The target is a bacterial DUF4248 domain-containing protein, possibly a single domain of it, and the binder is an antibody Fv.

Target sequence: MEDFINRSYTKKELGLMYFPESMPRTAVNHLMSWIRRCQPLWDELQEMGYEKTCKSFTPKQVKAIIDNLGEPGY

Starting design: VH: QVQLVQSGSELKKPGASVKVSCKASGYTFTDYAMHWVRQAPGQGLEWMGWIITLFGFTTYADDFKGRFVFSLDTSVSTAYLQISSLKAEDTAVYYCARLEYFDESSDYWGQGTLVTVSS VL: DIVMTQSPLSLPVTPGEPASISCKSSQSLFHPFLGGNLLAWYLQKPGQSPQLLIYWASKRASGVPDRFSGSGSGTDFTLKISRVEAEDVGVYYCKQYRGLSAFGQGTKLEIK

Computed backbone of the complex, before any changes:
């Protein structure tokens, strides 16, 4: 069984891991919309320095996403 | 026109390896994941897994972890399935497929590649 | 893993009559964020590659005749053909894409 690797991912990478049957832009839009709907996660990411213009998540931000949304492929 | 063209049939002996190719045309290869599906003779479809063509991330169904490896050559818009240590039960038609349920809601399948493993 | 179970496995039908195929999943296919059931139906005609009929449990793919309809939610899903035609012969598969994808065993539709 392949374990999730906690590292930096681009929004496109992580989005496609959660939504692999969509184009990259749609996957990112779905991922970001899901994140914003989870208020504790959204607040946490902003406290960690998330900015809309960033193309990647830091490993710490990735861990927060996984802890709230579950691992991709769930 | 979207097309997925697979390599030709293979006849192999147990213990050998095979590499099936799937060449895509008519679309931006890195915009869609590539799925692999197996169908043993007279049997149903089995989803084997996918490869995210943008960055080569692979996910395998449990029964296909180990001897089955997906790979890419994006310079020629081609996906590959490699099967090592072939067994008789690997005899099947192997399909590549572009499956999408959100934007275009469309599917495109290769013609299938028959791999026969016999003594 | 989500197990998909189809019934019947063989379905002989008189032309012009309706047909119904059941698909049950071991876990809910409803995605609470996406707001839909992540189930597809495929047809594999004799000697051909599979083709998509239905996605999101109930939406017809482009070019699919309206005599095909999908319904259901959660763990119970149905594909219906209102009036079977000779060209509908083949094997029908449900496929879940809520988790790691999986096909049902297939239902062979035949004209009797």
């Amino acid at each position: 069984m392949e374990d999730f690797i906690n590292r930096s991912y681009t929004k496109k990478e992580l989005g496609l891991m959660y939504f692999p049957e969509s184009m990259p832009r749609t996957a990112v839009n779905h991922l970001m919309s899901w994140i914003r709907r989870c208020q504790p996660l959204w607040d946490e990411l902003q406290e960690m320095g998330y900015e809309k213009t960033c193309k990647s998540f830091t490993p710490k931000q990735v861990k927060a996403i996984i802890d709230n949304l579950g691992e991709p492929g769930y | 026109q979207v097309q997925l063209v697979q390599s030709g049939s293979e006849l192999k002996k147990p213990g050998a390896s095979v590499k099936v190719s799937c060449k895509a045309s008519g679309y931006t290869f890195t915009d869609y994941a590539m799925h692999w599906v197996r169908q043993a003779p007279g049997q149903g479809l089995e989803w084997m897994g996918w490869i995210i063509t943008l960055f080569g991330f692979t996910t395998y169904a449990d029964d296909f972890k180990g001897r089955f490896v997906f790979s890419l050559d994006t310079s020629v818009s081609t996906a590959y399935l490699q099967i090592s240590s072939l067994k008789a039960e690997d005899t099947a038609v192997y399909y590549c497929a572009r499956l999408e349920y959100f934007d275009e809601s469309s599917d495109y399948w290769g013609q299938g590649t028959l791999v026969t493993v016999s003594s | 893993d989500i197990v998909m179970t189809q019934s019947p496995l063989s379905l002989p039908v008189t032309p012009g009559e309706p047909a119904s195929i059941s698909c049950k999943s071991s876990q809910s296919l409803f995605h609470p964020f996406l707001g839909g059931n992540l189930l597809a139906w495929y047809l594999q005609k004799p000697g051909q590659s599979p083709q998509l009929l239905i996605y999101w449990a109930s939406k017809r793919a482009s070019g699919v005749p309206d005599r095909f309809s999908g319904s259901g939610s959660g763990t119970d899903f149905t594909l219906k053909i209102s009036r079977v035609e000779a060209e509908d012969v083949g094997v029908y598969y449900c496929k879940q894409y809520r988790g790691l994808s999986a096909f049902g065993q297939g239902t062979k539709l035949e004209i009797k």

The site spans a helical stretch including Lys12, Glu13, Leu16 and Met17, a loop from Phe19 to Met23, and another helical stretch bearing Thr26, His30, Trp34 and Arg37. Residues near both ends of the target chain complete it.

Binder residues are marked VH or VL and numbered sequentially along each chain; unmarked residues belong to the target. All structures and binding outcomes here are computational estimates, and none has been measured.

## VL L34R

Problem: What happens when CDR-L1 of the starting design takes the mutation VL L34R?

Solution: It is predicted to be strongly deleterious. VL Leu34 packs against Phe19 and His30, whereas the arginine mutant cannot be placed reliably on the target. A long, charged side chain probably suits this aromatic patch poorly.

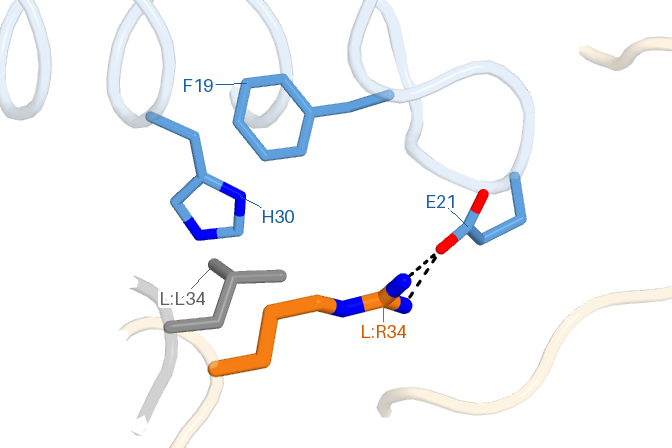
VL L34R beside Phe19, Glu21 and His30, with the old side chain gray, the new one orange and target residues blue. Throughout, dashed lines are the polar contacts of just the one model drawn; the text goes by what most predictions agree on, which may be fewer bonds.

## VH F57L, VH D103N and VL L34Y

Problem: How does a mutant combining VH F57L (CDR-H2), VH D103N (CDR-H3) and VL L34Y fare?

Solution: The set is predicted to be highly deleterious. In the current lead, VH Phe57 touches Met17, VH Asp103 hydrogen-bonds to Thr26 and the Met23 backbone, and VL Leu34 meets Phe19 and His30. The mutant yields no dependable complex, and the blame cannot be divided.

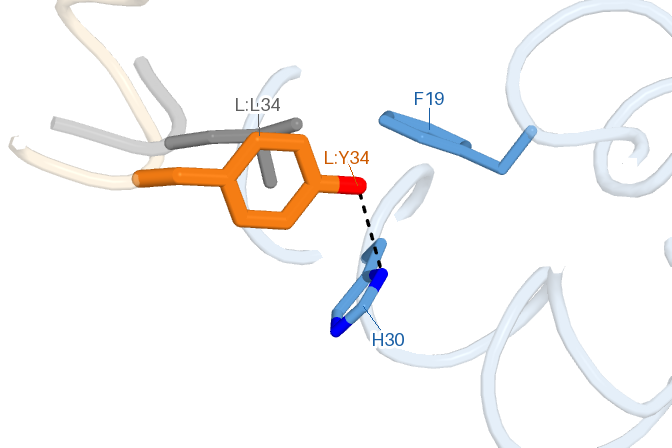
VL L34Y with Phe19 and His30.

## VL L34A

Problem: What does the smaller side chain of VL L34A do?

Solution: This mutation is predicted to be severely deleterious, leaving the binding mode uncertain. Alanine is presumably too short to cover Phe19 and His30. Together with the arginine result, this suggests that both size and nonpolar character matter here.

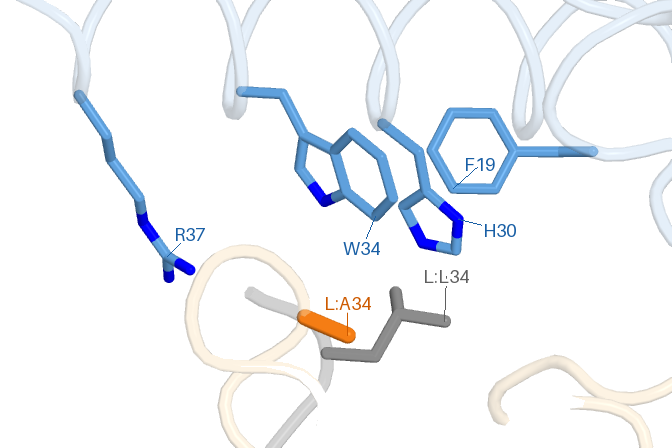
VL L34A near Phe19, His30, Trp34 and Arg37.

## VL L100T

Problem: How does CDR-L3 respond to VL L100T?

Solution: The change is predicted to be neutral. Leucine and threonine both merely graze Gly73, so a more polar residue probably costs little. VH Ile52 gains contact with Pro20, but the starting design remains the current lead.

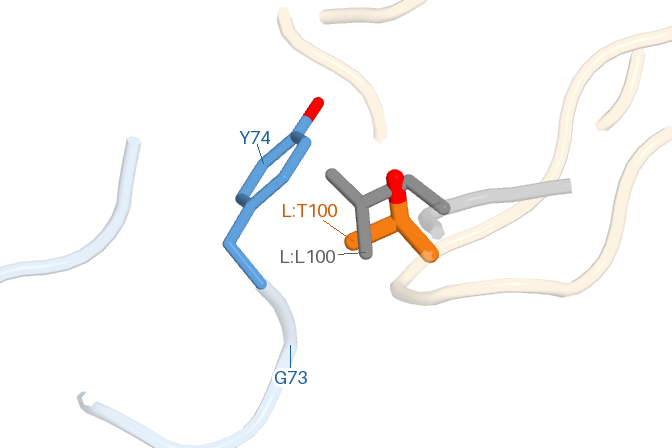
VL L100T beside Gly73 and Tyr74.

## VH D31H, VH Y101H and VL F33D

Problem: What follows from VH D31H (CDR-H1), VH Y101H (CDR-H3) and VL F33D (CDR-L1) together?

Solution: The combination is predicted to be deleterious. VH residue 31 shifts from Met23 to Pro24, while VH His101 keeps the backbone bond to Glu21 and adds another hydrogen bond to it. VL Asp33 hydrogen-bonds to Trp34 and Arg37 but gives up phenylalanine's packing on Phe19, His30 and Ser33. Lost packing may outweigh the polar gains, though no mutation is isolated.

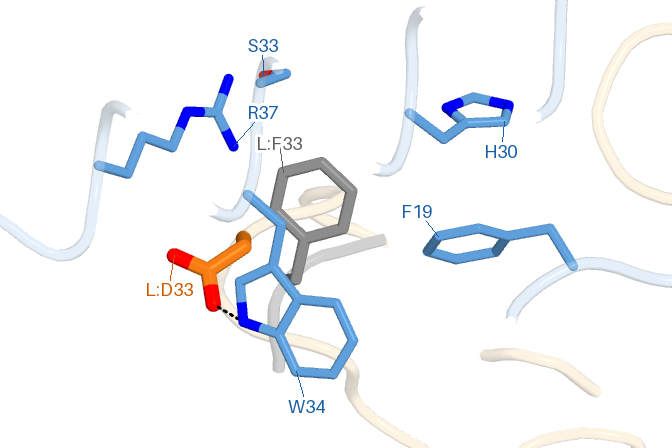
VL F33D with Phe19, His30, Ser33, Trp34 and Arg37.

## VH F102S

Problem: What is the effect of VH F102S in CDR-H3?

Solution: A deleterious effect is predicted. The phenylalanine ring rests against Glu21, Ser22 and His30, while serine makes no lasting contact. Neighboring VH Asp103 also lets go of Thr26, suggesting that the ring both fills space and steadies the loop.

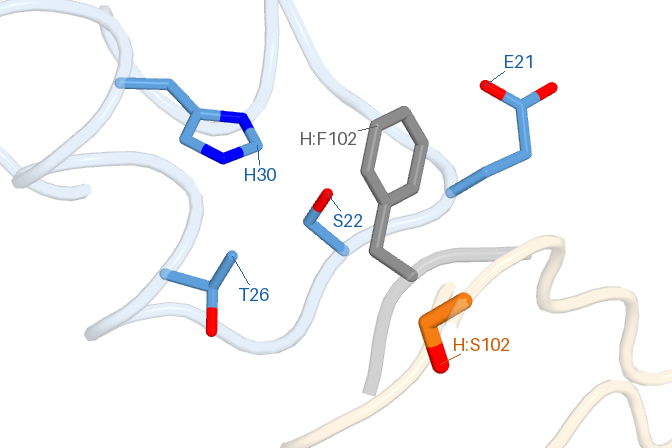
VH F102S with Glu21, Ser22, Thr26 and His30.

## VH D31E, VH F55L and VL L34Y

Problem: How do VH D31E, VH F55L (CDR-H2) and VL L34Y perform together?

Solution: They are predicted to be strongly deleterious, and no trustworthy complex emerges. The original residues touch Met23 (VH Asp31), Glu13 and Met17 (VH Phe55), and Phe19 and His30 (VL Leu34). VL L34Y is a suspect, since both mutants containing it fare badly, but it is not tested alone.

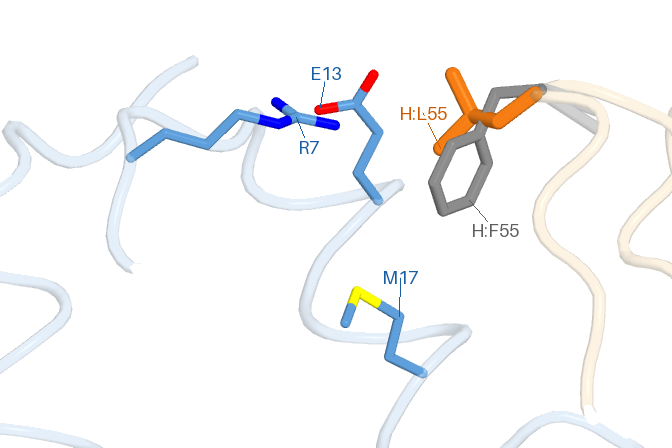
VH F55L, laid onto the earlier design's pose, with Arg7, Glu13 and Met17.

## VH I52W

Problem: What does VH I52W do in CDR-H2?

Solution: It is predicted to be highly deleterious. VH Ile52 sits against Leu16 and Met17, but with tryptophan the antibody finds no convincing placement. Both residues are hydrophobic, so the likely trouble is the bulk of the indole ring.

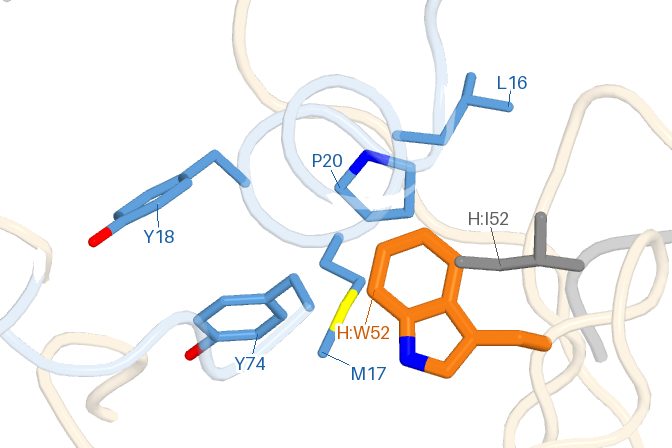
VH I52W among Leu16, Met17, Tyr18, Pro20 and Tyr74.

## VH F55I

Problem: How does the interface respond to VH F55I?

Solution: The mutation is predicted to be beneficial, and this mutant becomes the current lead. Isoleucine keeps phenylalanine's contacts with Glu13 and Met17 and adds Tyr9. Elsewhere, VH Asp31 forms a salt bridge with Lys12, VH His35 hydrogen-bonds to the Pro20 backbone, and VH Trp50 reaches Gly73, although VL Phe33 leaves His30 and Ser33. The compact, branched side chain may let VH settle more snugly.

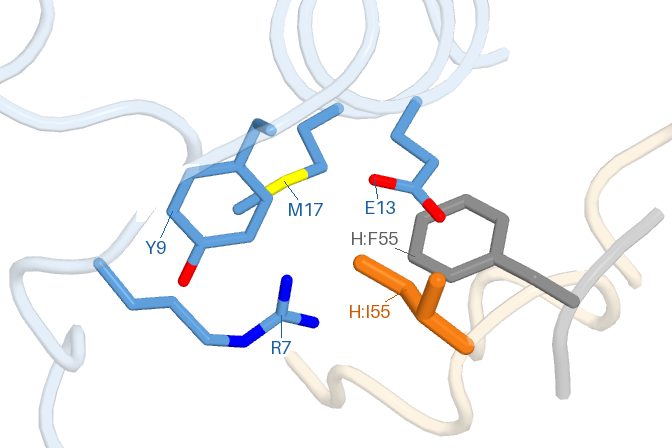
VH F55I with Arg7, Tyr9, Glu13 and Met17.

## VH Y32R, VH I52V and VH E100A

Problem: What happens when VH Y32R (CDR-H1), VH I52V and VH E100A (CDR-H3) are added?

Solution: This mutant is predicted to be deleterious. VH Arg32 keeps tyrosine's contact with Met23 and adds Ser22, VH Val52 still meets Leu16 and Met17, and VH Ala100 brushes Glu21 but no longer Met23. Such small contact changes do not explain the decline or single out a cause.

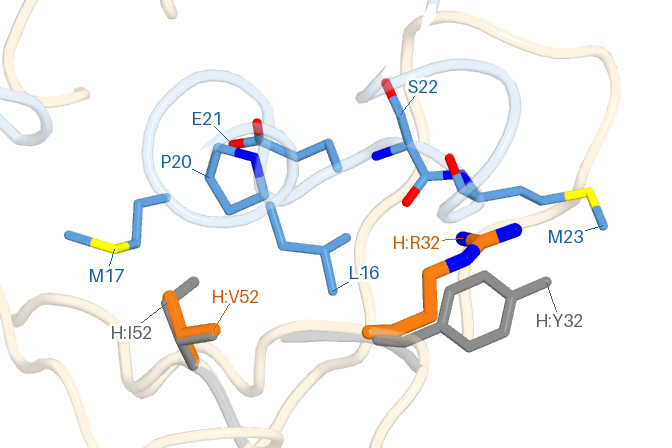
VH I52V and VH Y32R with Leu16, Met17 and the Pro20–Met23 loop.

## VH L99R

Problem: Glu21 is acidic, so how does nearby VH L99R in CDR-H3 fare?

Solution: The mutation is predicted to be severely deleterious. Leucine packs against Glu21, whereas arginine hardly reaches it and forms no salt bridge. The Lys12 salt bridge, the Pro20 backbone bond and VH Trp50's contact with Met17 all disappear, though VL Phe33 gains packing. Arginine may disturb how VH sits.

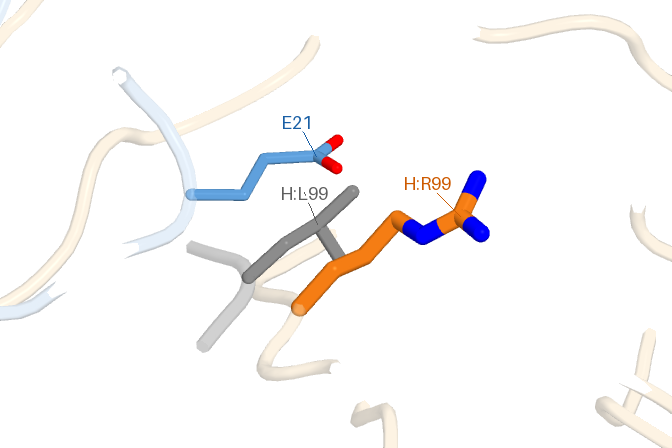
VH L99R beside Glu21.

## VH D31Y

Problem: What comes of placing an aromatic ring in CDR-H1 with VH D31Y?

Solution: A strongly deleterious outcome is predicted. Tyrosine retains contact with Pro24 and adds Met23, but cannot replace aspartate's salt bridge with Lys12. VH His35 also loses its Pro20 bond, and VH Trp50 leaves Met17 and Gly73. Extra packing here and at VL Phe33 apparently does not compensate.

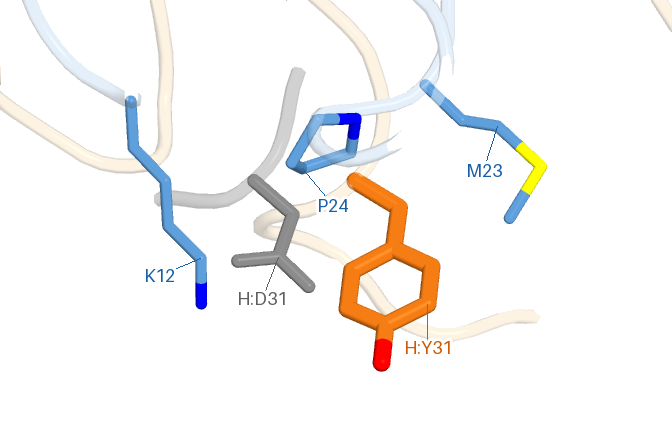
VH D31Y with Lys12, Met23 and Pro24.

## VH I55R

Problem: What does VH I55R do next to the acidic Glu13?

Solution: It is predicted to be highly deleterious. Isoleucine's packing on Tyr9, Glu13 and Met17 gives way to an unreliable model of the complex. This spot seems to reward nonpolar fit more than an opposite charge.

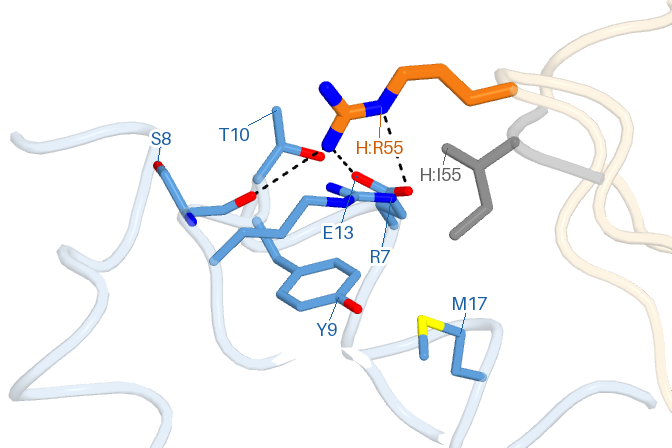
VH I55R near Arg7, Ser8, Tyr9, Thr10, Glu13 and Met17.

## VH E100D

Problem: What is the effect of shortening an acidic side chain through VH E100D?

Solution: The change is predicted to be beneficial and is carried into the current lead. Glutamate only skims Glu21 and Met23, and aspartate does likewise, adding Ser22. VL Tyr97 gains contact with Glu21 as VH His35 and VH Phe102 lose it, and VL Phe33 reaches Cys38. These shifts offer no clear explanation; the effect may be indirect, through loop shape.

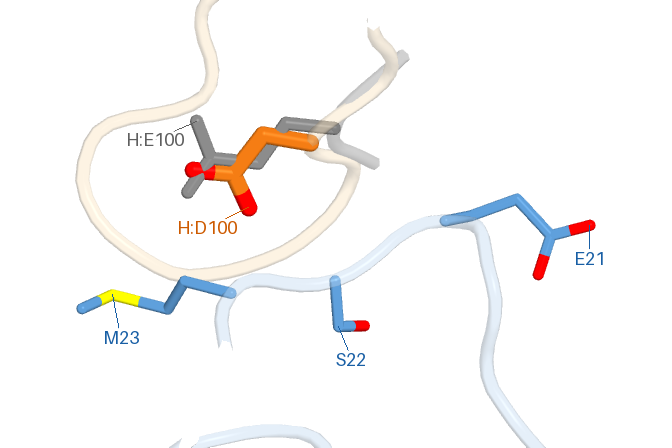
VH E100D beside Glu21, Ser22 and Met23.

## VH D103L

Problem: How does the hydrophobic substitution VH D103L fare?

Solution: It is predicted to be strongly deleterious, with no credible bound arrangement. VH Asp103 has no persistent target contact in the current lead, so lost contacts cannot account for this. Its earlier hydrogen bonds to Met23 and Thr26 hint at a polar role that leucine cannot fill.

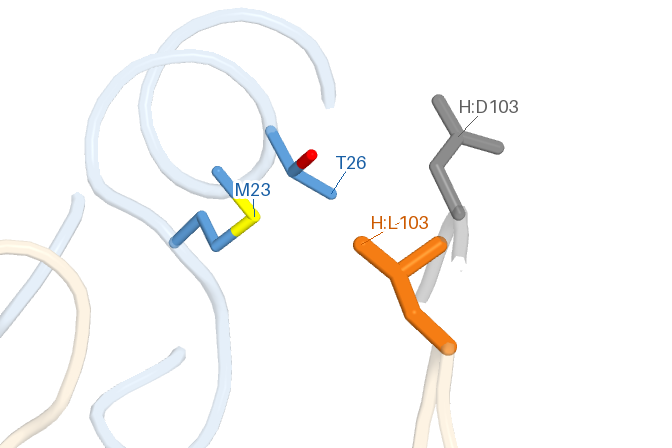
VH D103L near Met23 and Thr26.

## VH F57Y, VH F102Y and VL Y97W

Problem: What results from the aromatic exchanges VH F57Y, VH F102Y and VL Y97W (CDR-L3)?

Solution: Together they are predicted to be beneficial, and all three enter the current lead. VH Tyr57 keeps Phe4 and Met17 and adds a hydrogen bond to the Pro72 backbone, plausibly through its new hydroxyl. VH residue 102 extends its reach from Thr26 alone to Phe19, Glu21, Ser22 and His30 as well. VL Trp97 packs on Glu21 as tyrosine did, and VH Asp103 again engages Met23 and Thr26. The credit belongs to the set.

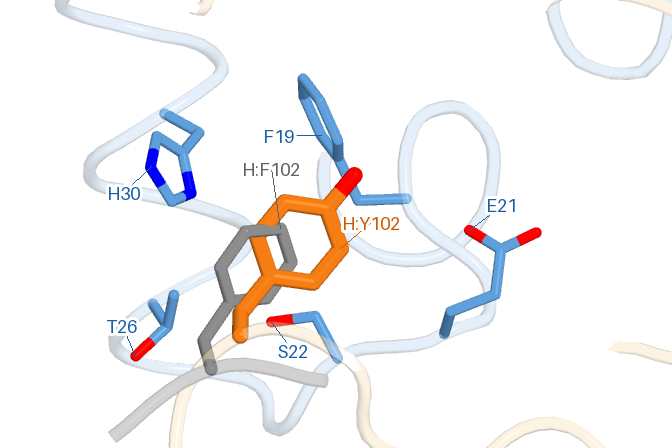
VH F102Y with Phe19, Glu21, Ser22, Thr26 and His30.

## VH Y32H

Problem: What does the smaller ring of VH Y32H change?

Solution: Its effect is predicted to be neutral, so the current lead stands. Histidine keeps Met23 but loses Ser22. Elsewhere, VH Asp103 gains a bond to the Met23 backbone while VH Thr59 leaves Gly73, and such gains and losses seem to balance.

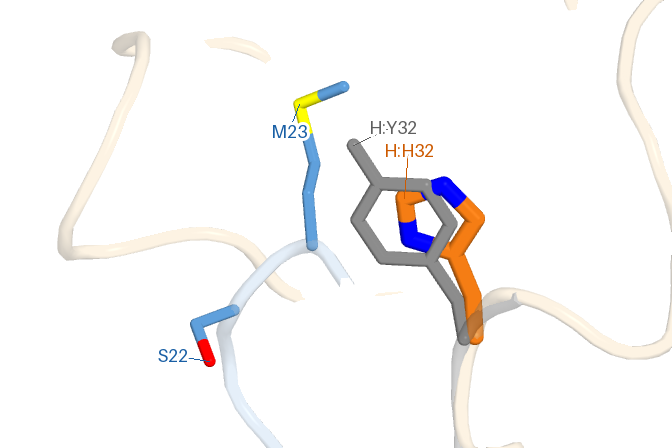
VH Y32H beside Ser22 and Met23.

## VH Y101L

Problem: What happens when VH Y101L replaces a ring with an aliphatic side chain?

Solution: The mutation is predicted to be neutral and is not kept. Leucine preserves both the packing on Glu21 and the backbone-to-backbone hydrogen bond with it. That bond needs no particular side chain, which may explain the tolerance.

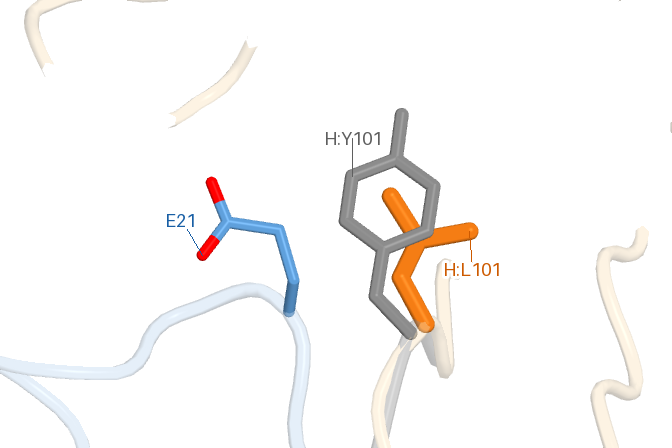
VH Y101L beside Glu21.

## The resulting design

The best design carries VH F55I, VH F57Y, VH E100D, VH F102Y and VL Y97W. It is predicted to bind far better than the starting design, with a confidently modelled interface.

Final design: VH: QVQLVQSGSELKKPGASVKVSCKASGYTFTDYAMHWVRQAPGQGLEWMGWIITLIGYTTYADDFKGRFVFSLDTSVSTAYLQISSLKAEDTAVYYCARLDYYDESSDYWGQGTLVTVSS VL: DIVMTQSPLSLPVTPGEPASISCKSSQSLFHPFLGGNLLAWYLQKPGQSPQLLIYWASKRASGVPDRFSGSGSGTDFTLKISRVEAEDVGVYYCKQWRGLSAFGQGTKLEIK

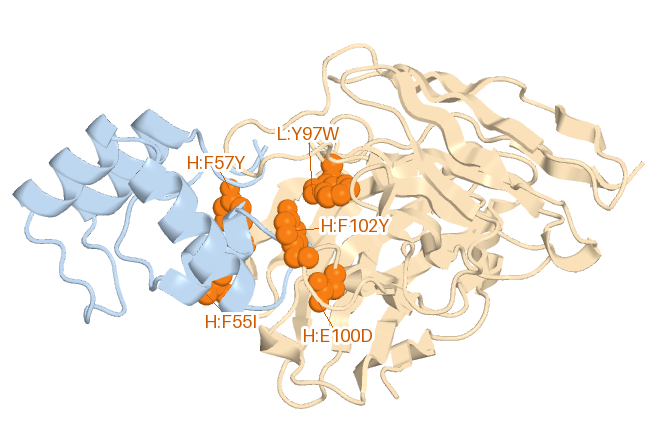
The whole final complex, with the target pale blue, the binder pale orange and side chains that differ from the start as orange spheres.

## What the target wants

Around Leu16 and Met17, the predictions favor compact, branched hydrophobic residues, with isoleucine at VH 52 and VH 55 alongside VH Trp50. Nearby, they favor aspartate at VH 31 to pair with Lys12.

Along the Phe19–Met23 loop, they favor leucine at VH 99, aspartate at VH 100, and backbone hydrogen bonds to Pro20 from VH His35 and to Glu21 from VH 101. Toward Thr26 and His30, they favor an aromatic ring at VH 102, aspartate at VH 103 and leucine at VL 34, with VL Phe33 lying against Trp34 and Arg37. VH Tyr57, VH Tyr102 and VL Trp97 are supported as a group.

VH 32, VH 101 and VL 100 each tolerate a substitution. The predictions argue against arginine at VH 55, VH 99 or VL 34, large rings at VH 31 or VH 52, leucine at VH 103, and shrinking VH 102 or VL 34.